Notes on a nanobody against a Flavobacterium cupin

Target, a cupin protein from an unclassified Flavobacterium (possibly one domain of it): MQTVVHTAKLLRNEKEVPKSIAHIIIEIVEYVPHSIARKTIIENENNSLTAVSFDEGEIFCEKTTEYDTYIQVIDGNADLTMGKKDIKLKLGESIIIPENTLFCFIANEPFKVTITIIKNSI
Starting nanobody, the first reference: QVQLQESGGGLVQAGDSLRLSCTTSGSTDNIAATGWFRQAPGEEREFGASIFIGGGTNYADSVKGRFTISRDNAKNTVYLQMNSLKAEDTAVYYCAAFLLGTSDSGSLLSYWGQGTQVTVSS

Co-folded model of the target and the binder:
Amino acid sequence: MQTVVHTAKLLRNEKEVPKSIAHIIIEIVEYVPHSIARKTIIENENNSLTAVSFDEGEIFCEKTTEYDTYIQVIDGNADLTMGKKDIKLKLGESIIIPENTLFCFIANEPFKVTITIIKNSI
Amino acid sequence: QVQLQESGGGLVQAGDSLRLSCTTSGSTDNIAATGWFRQAPGEEREFGASIFIGGGTNYADSVKGRFTISRDNAKNTVYLQMNSLKAEDTAVYYCAAFLLGTSDSGSLLSYWGQGTQVTVSS
Repeated sequence: MQTVVHTAKLLRNEKEVPKSIAHIIIEIVEYVPHSIARKTIIENENNSLTAVSFDEGEIFCEKTTEYDTYIQVIDGNADLTMGKKDIKLKLGESIIIPENTLFCFIANEPFKVTITIIKNSI
Repeated sequence: QVQLQESGGGLVQAGDSLRLSCTTSGSTDNIAATGWFRQAPGEEREFGASIFIGGGTNYADSVKGRFTISRDNAKNTVYLQMNSLKAEDTAVYYCAAFLLGTSDSGSLLSYWGQGTQVTVSS
């Protein structure tokens, strides 16, 4: 029995968007066929803000860092699973995923989110 | 490496039930989610259902209420119970295991079985 390894493209553009210019948030990242695409909006030692698009059928699973992760849906609808919770996030809805939490996004339809991580020191 | 084997497909009548099985083996420690996808002839593969390592589940709208995903950890097996089958459920059903994302640069890895045919006649 032969298991097939499948890879989804994870496309990264780590160049920050230009400062002092207005941006249309859903245009910062485009849908790419069979891919998850990321565009950095702001990145520094303490903070990360990215825009991410998911083509239909894409699944992404990850564990958050030691910091909470804020996710806002900016296009489409996103399905999220974490622990025993099933959560559908509609356009304009957001969620905080706690630190050290395993989660998966499932793209039943194409969607875009922003992902924000703020690293607080105490 | 992860190996997956599906079983349980076949020919049934509309309204019937069928249970698919997906057995995993190998290096399973990093599996964050296991899911069922389906592909009808001439169509793109679509998400059916997933179960997260923590026990949470997610379902496509087209199958919600009719399909149930579950897991038997002692047997390393994920099940898809399909009730009230319709002609539009006819497809090859694939089991897939999704690893925790690494910060690796270009791809997300998943492991897929060979698929099992489900045919629902009217």

Residues are numbered sequentially along each chain, not by an antibody scheme. The structures and the outcomes below are all computed, so every statement about binding is a prediction from a model and not a measurement.

The nanobody sits on a strand-rich face of the target. Its CDR3 runs beside the target's N-terminal stretch, where binder residues G106, L108, S110 and W112 share backbone hydrogen bonds with target L10, A8, H6 and V4. Binder F37, F47 and F98 cover target I59, a greasy patch that continues through target C61, C104 and I106. CDR2 reaches a more polar edge: binder F52 lies over target T81, M82, G83, L102, F103 and C104, binder G56 pairs through its backbone with target G83, and binder T57 and N58 sit near target D86 and D79. Each mutant below is compared with the reference of the moment, which changes only when a mutant is predicted to bind better.

The G56D mutant, in CDR2, is predicted to bind worse than the reference, which stays unchanged. G56 has no side chain and meets target G83 through a backbone-to-backbone hydrogen bond. The model does not place D56 reliably, so its contacts cannot explain the result.

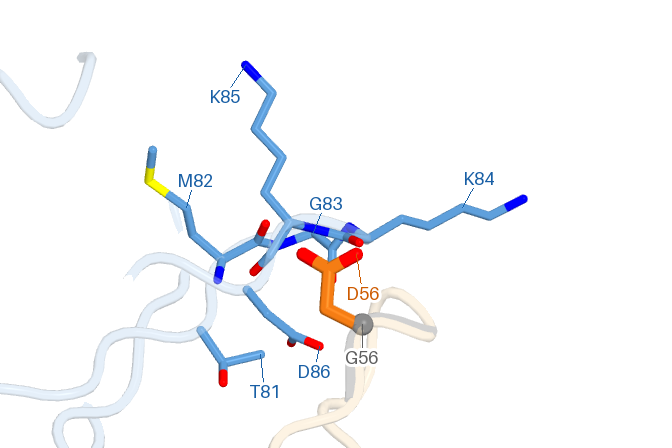
Close-up of G56D laid onto the earlier design's pose, with the old side chain in gray, the new one in orange and target residues, including G83, K84 and D86, in blue. Throughout, dashed lines are the polar contacts of just the one model drawn; the text follows the consensus of the predictions, so the two can differ.

The A33F mutant, in CDR1, is predicted to be damaging and is not kept. A33 only grazes target C61 and C104. F33 reaches target I59, C104 and I106, and binder Q114 gains a side-chain hydrogen bond to the backbone of target Q2. Added hydrophobic contact does not help here; the aromatic ring may simply be too large for the space.

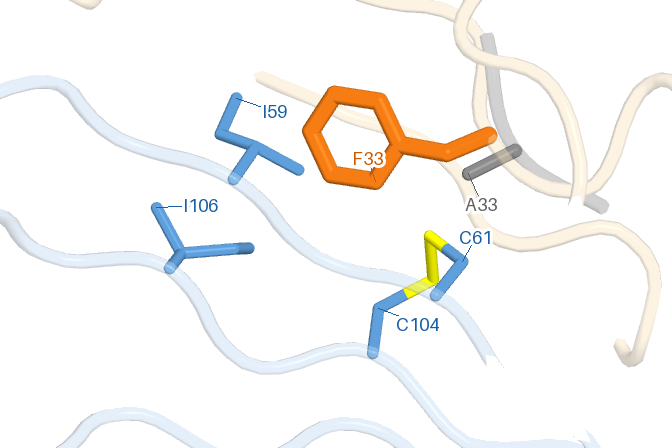
Close-up of A33F beside target I59, C61, C104 and I106.

The S110D mutant, in CDR3, is predicted to be tolerated, about level with the reference, which is retained. S110 holds target H6 twice, by a backbone pair and by a side-chain hydrogen bond to the H6 backbone; D110 keeps only the backbone pair. Elsewhere, the backbone pairs of binder G106 with target L10 and binder L108 with target A8 disappear, as does the salt bridge from binder D61 to target K88, while binder E44 gains a hydrogen bond to target H34 and binder L100 touches target K63. These gains and losses may roughly cancel.

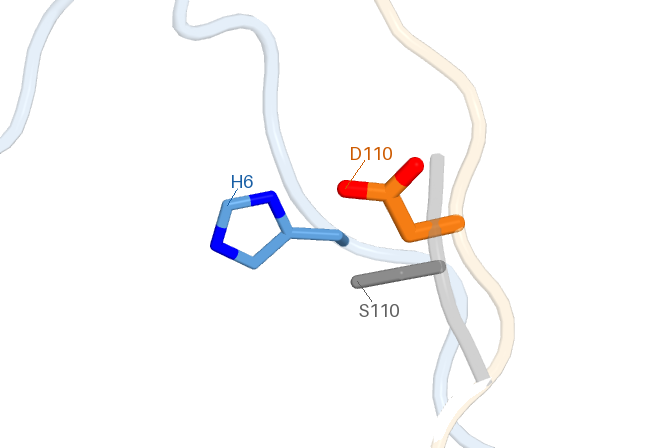
Close-up of S110D beside target H6.

With G54S, in CDR2, the mutant is predicted to bind worse, and the reference stands. G54 makes only slight contact with target G83 and K84. S54 rests against G83 and adds a side-chain hydrogen bond to its backbone. The contacts improve on paper, so they do not explain the loss.

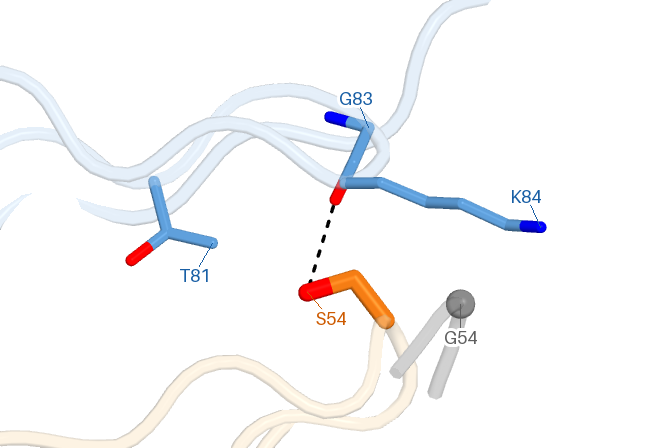
Close-up of G54S near target T81, G83 and K84.

The A33L mutant returns to CDR1 and is predicted to bind better; it becomes the new reference. Where A33 made slight contact, L33 lies against target I59, C61, C104 and I106. Binder Q114 again gains its hydrogen bond to the backbone of target Q2, and the salt bridge between binder D61 and target K88 is lost. A flexible, nonpolar side chain probably fills this greasy patch better than alanine's methyl group.

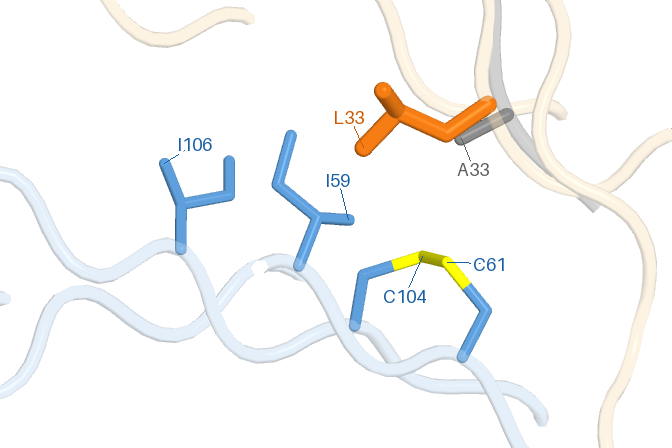
Close-up of A33L beside target I59, C61, C104 and I106.

The G54F mutant is predicted to be tolerated, neither better nor worse, and is set aside. G54 brushes target G83 and K84, whereas F54 covers target G83 and L102. The extra hydrophobic contact earns no predicted gain, perhaps because this edge of the site is largely polar.

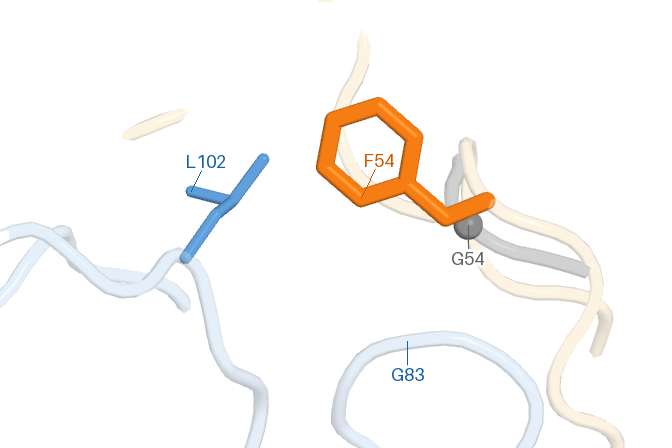
Close-up of G54F beside target G83 and L102.

Y59L, at the end of CDR2, gives a mutant predicted to bind about as well as the reference, which does not change. Y59 has only a faint contact with target N108, and L59 has no steady one. A side chain that does so little at the interface can probably be exchanged at little cost.

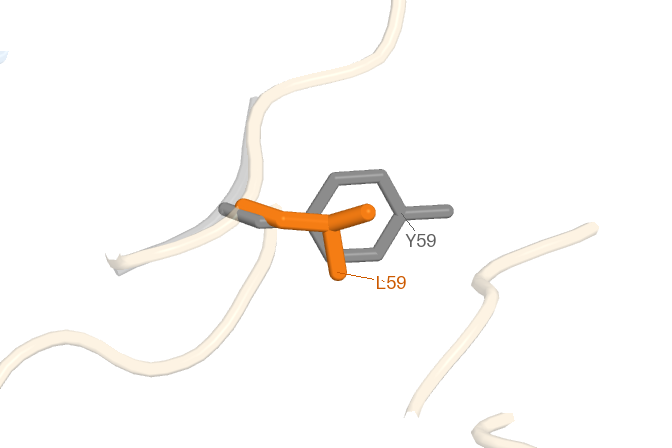
Close-up of Y59L, with no target residue close enough to be drawn.

The T102A mutant, in CDR3, is predicted to be tolerated, and the reference is kept. T102 has no steady contact with the target, and A102 comes only marginally near target E62. The backbone pair between binder G106 and target L10 is lost in this model, with no visible penalty.

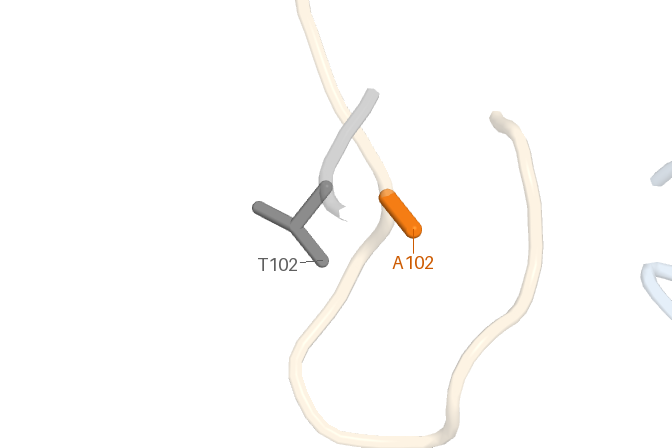
Close-up of T102A, the old binder laid onto the new pose, with no target residue close enough to be drawn.

The G56Q mutant is predicted to be damaging, so G56 remains in the reference. Glycine's backbone pair with target G83 gives way to a long side chain that lies against target T81, K84 and D86 and hydrogen-bonds to the backbone of G83 and K84. Binder F52 loses its contact with G83. Q56 makes more contacts than G56, yet they do not appear to repay the lost backbone pairing.

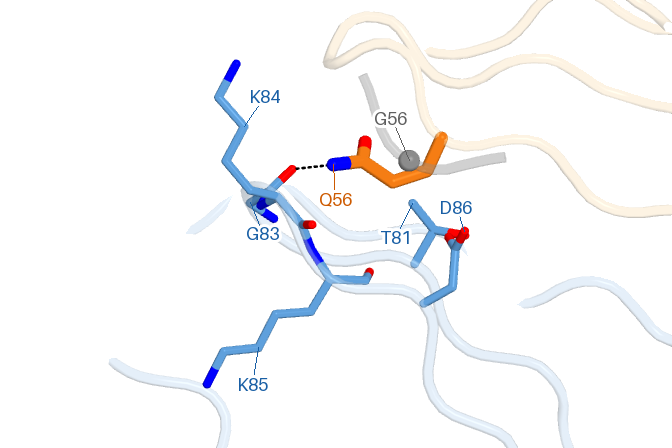
Close-up of G56Q beside target T81, G83, K84, K85 and D86.

L33I tests a near neighbor of the leucine now in the reference, and the mutant is predicted to bind worse; L33 stays. I33 touches the same four target residues, I59, C61, C104 and I106. Two CDR3 contacts vanish, the backbone pair of binder G106 with target L10 and the touch of binder S107 on target T7. Since size and polarity barely change, the shape of the side chain may matter here.

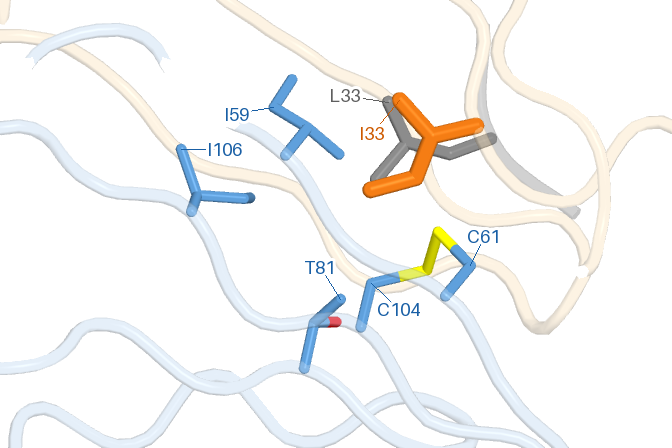
Close-up of L33I near target I59, C61, T81, C104 and I106.

The G55W mutant, in CDR2, is predicted to perform on a par with the reference, and it is not carried forward. Both G55 and W55 make only slight contact with target G83 and K84, although binder G54 gains a backbone pair with K84. The large ring seems to find little surface to cover.

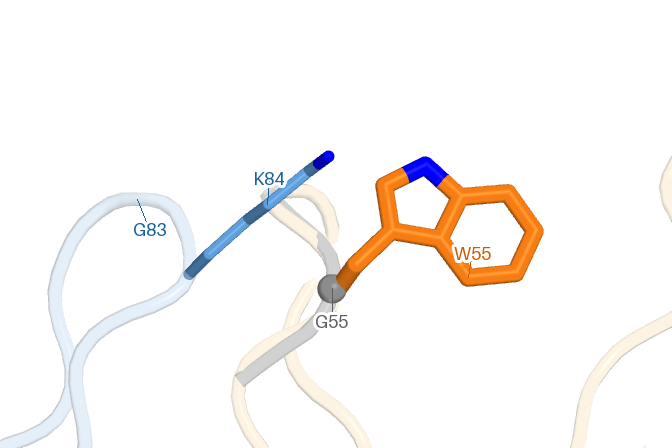
Close-up of G55W near target G83 and K84.

The F98R mutant, in CDR3, is predicted to be severely damaging, far worse than the reference, which keeps F98. The phenylalanine rests on target I59. R98 still touches I59 and also C61, and binder S110 has a side-chain hydrogen bond to the backbone of target H6. Placing a positive charge against a nonpolar patch, with no acidic partner in contact, is a likely cause.

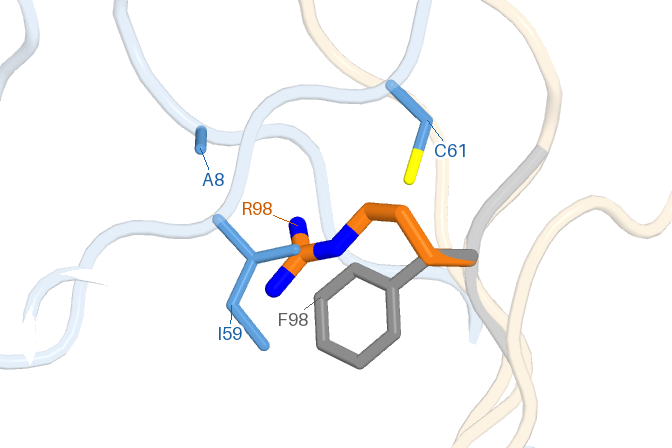
Close-up of F98R beside target A8, I59 and C61.

The N58F mutant, in CDR2, is predicted to bind worse, and N58 is retained. In the reference, N58 touches target D79 and I106 and hydrogen-bonds to target D86 and N108. F58 keeps contact with D79, D86 and I106 but makes no hydrogen bonds. A nonpolar ring probably suits this acidic, polar corner poorly.

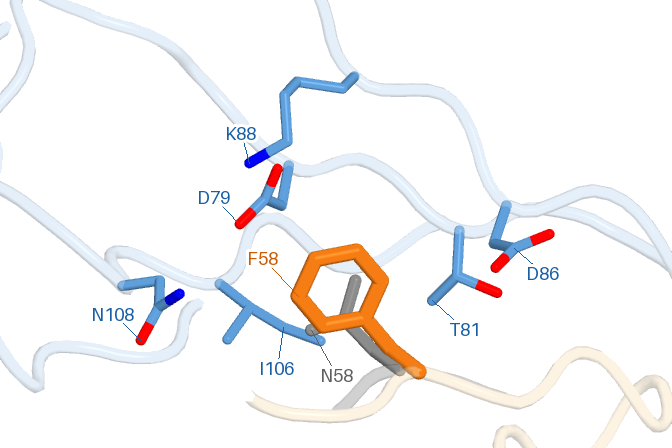
Close-up of N58F among target D79, T81, D86, K88, I106 and N108.

The L100A mutant, in CDR3, is predicted to be advantageous and becomes the reference, now carrying A33L/L100A. L100 lies against target C61, E62 and L102; A100 only skims them. Meanwhile binder A32 comes to rest on target L102. The smaller residue may relieve crowding and let its neighbor in.

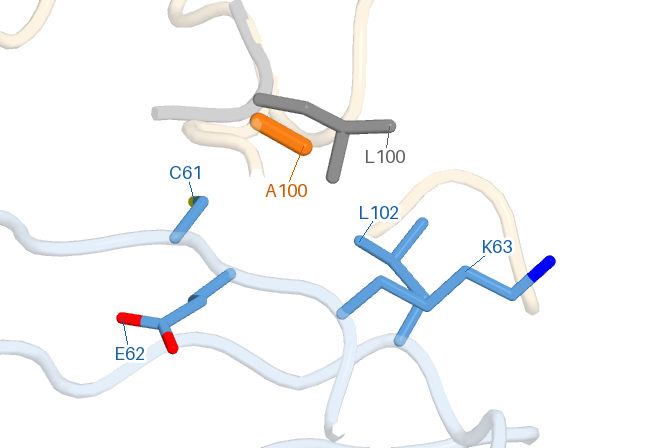
Close-up of L100A beside target C61, E62, K63 and L102.

The F52N mutant, in CDR2, is predicted to bind better, and the reference moves on to A33L/L100A/F52N. F52 covers target T81, M82, G83, L102, F103 and C104. N52 gives up that broad contact for side-chain hydrogen bonds to T81 and to the backbone of G83. Binder N58 gains hydrogen bonds to target D79 and D86, while binder E44 loses its bond to target H34. A polar side chain probably matches this edge better than an aromatic one.

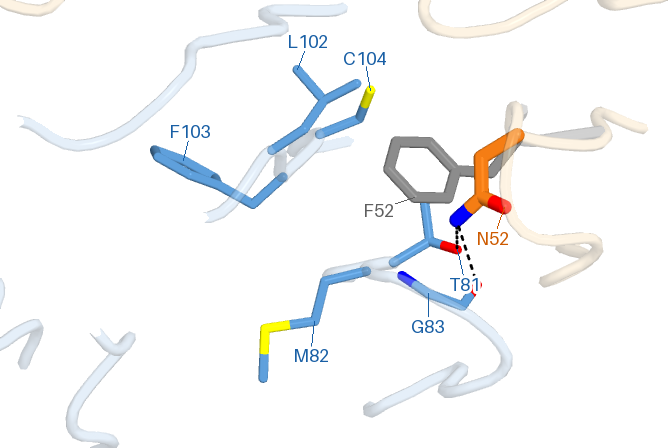
Close-up of F52N near target T81, M82, G83, L102, F103 and C104.

The S50F mutant, in CDR2, is predicted to be tolerated, with no real change, and the reference keeps S50. S50 only grazes target I106, while F50 covers target I59 and I106. Binder F47 picks up target G57 and A107, but binder K64 now sits close to target K88, and the two positive charges may offset the added contact.

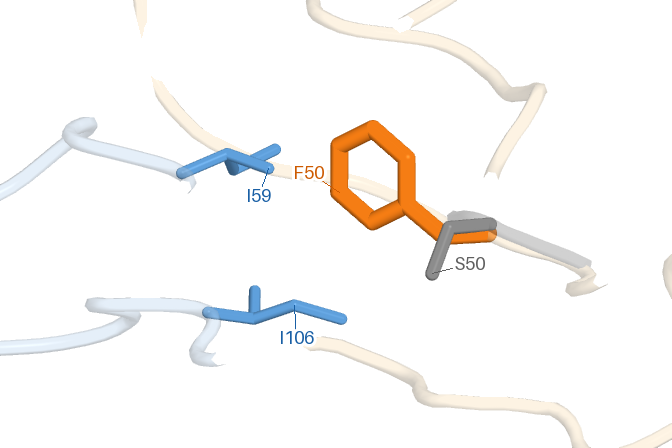
Close-up of S50F beside target I59 and I106.

The best design overall is therefore A33L/L100A/F52N, predicted to bind far better than the starting nanobody, with a confidently modeled interface: QVQLQESGGGLVQAGDSLRLSCTTSGSTDNIALTGWFRQAPGEEREFGASINIGGGTNYADSVKGRFTISRDNAKNTVYLQMNSLKAEDTAVYYCAAFLAGTSDSGSLLSYWGQGTQVTVSS

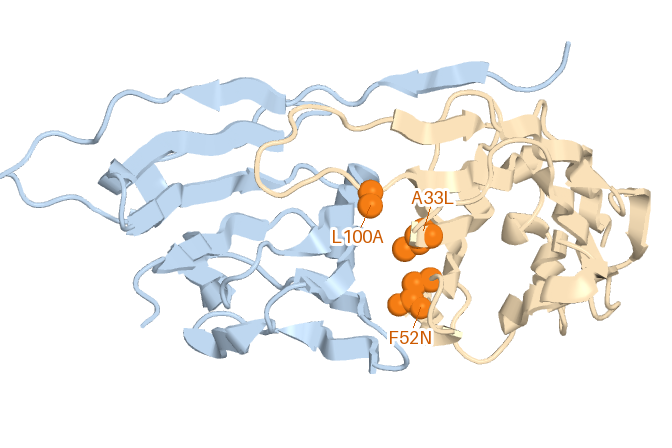
The whole final complex, target in pale blue and binder in pale orange, with the side chains that differ from the start as orange spheres.

The predictions favor a binder that treats this site as two surfaces. Around target I59, C61, C104 and I106 it wants nonpolar side chains of the right size. At position 33 leucine is favored over alanine, phenylalanine and isoleucine, so fit counts as well as greasiness. F98 should stay uncharged, given the large predicted loss with arginine. At position 100 alanine is preferred to leucine, a reminder that more contact is not always better.

Along target D79, T81, G83 and D86 it wants small, polar groups able to hydrogen-bond. N52 and N58 supply them, and phenylalanine is predicted to be worse at both positions. G56 is best left as glycine, since aspartate and glutamine both lose. Its neighbors are less clear: at 54 serine is worse but phenylalanine is neutral, and at 55 tryptophan is neutral, with no simple rule to draw.

CDR3 also lies along the target's N-terminal strand through backbone hydrogen bonds. No substitution tests that pairing on its own, and some mutants lose part of it without a predicted penalty, so its weight remains uncertain. Positions 50, 59, 102 and 110 tolerate the single changes tried, which makes them less promising places to seek large gains. What to avoid is charge against I59, aromatic bulk on the polar edge at 52 and 58, and side chains at 56.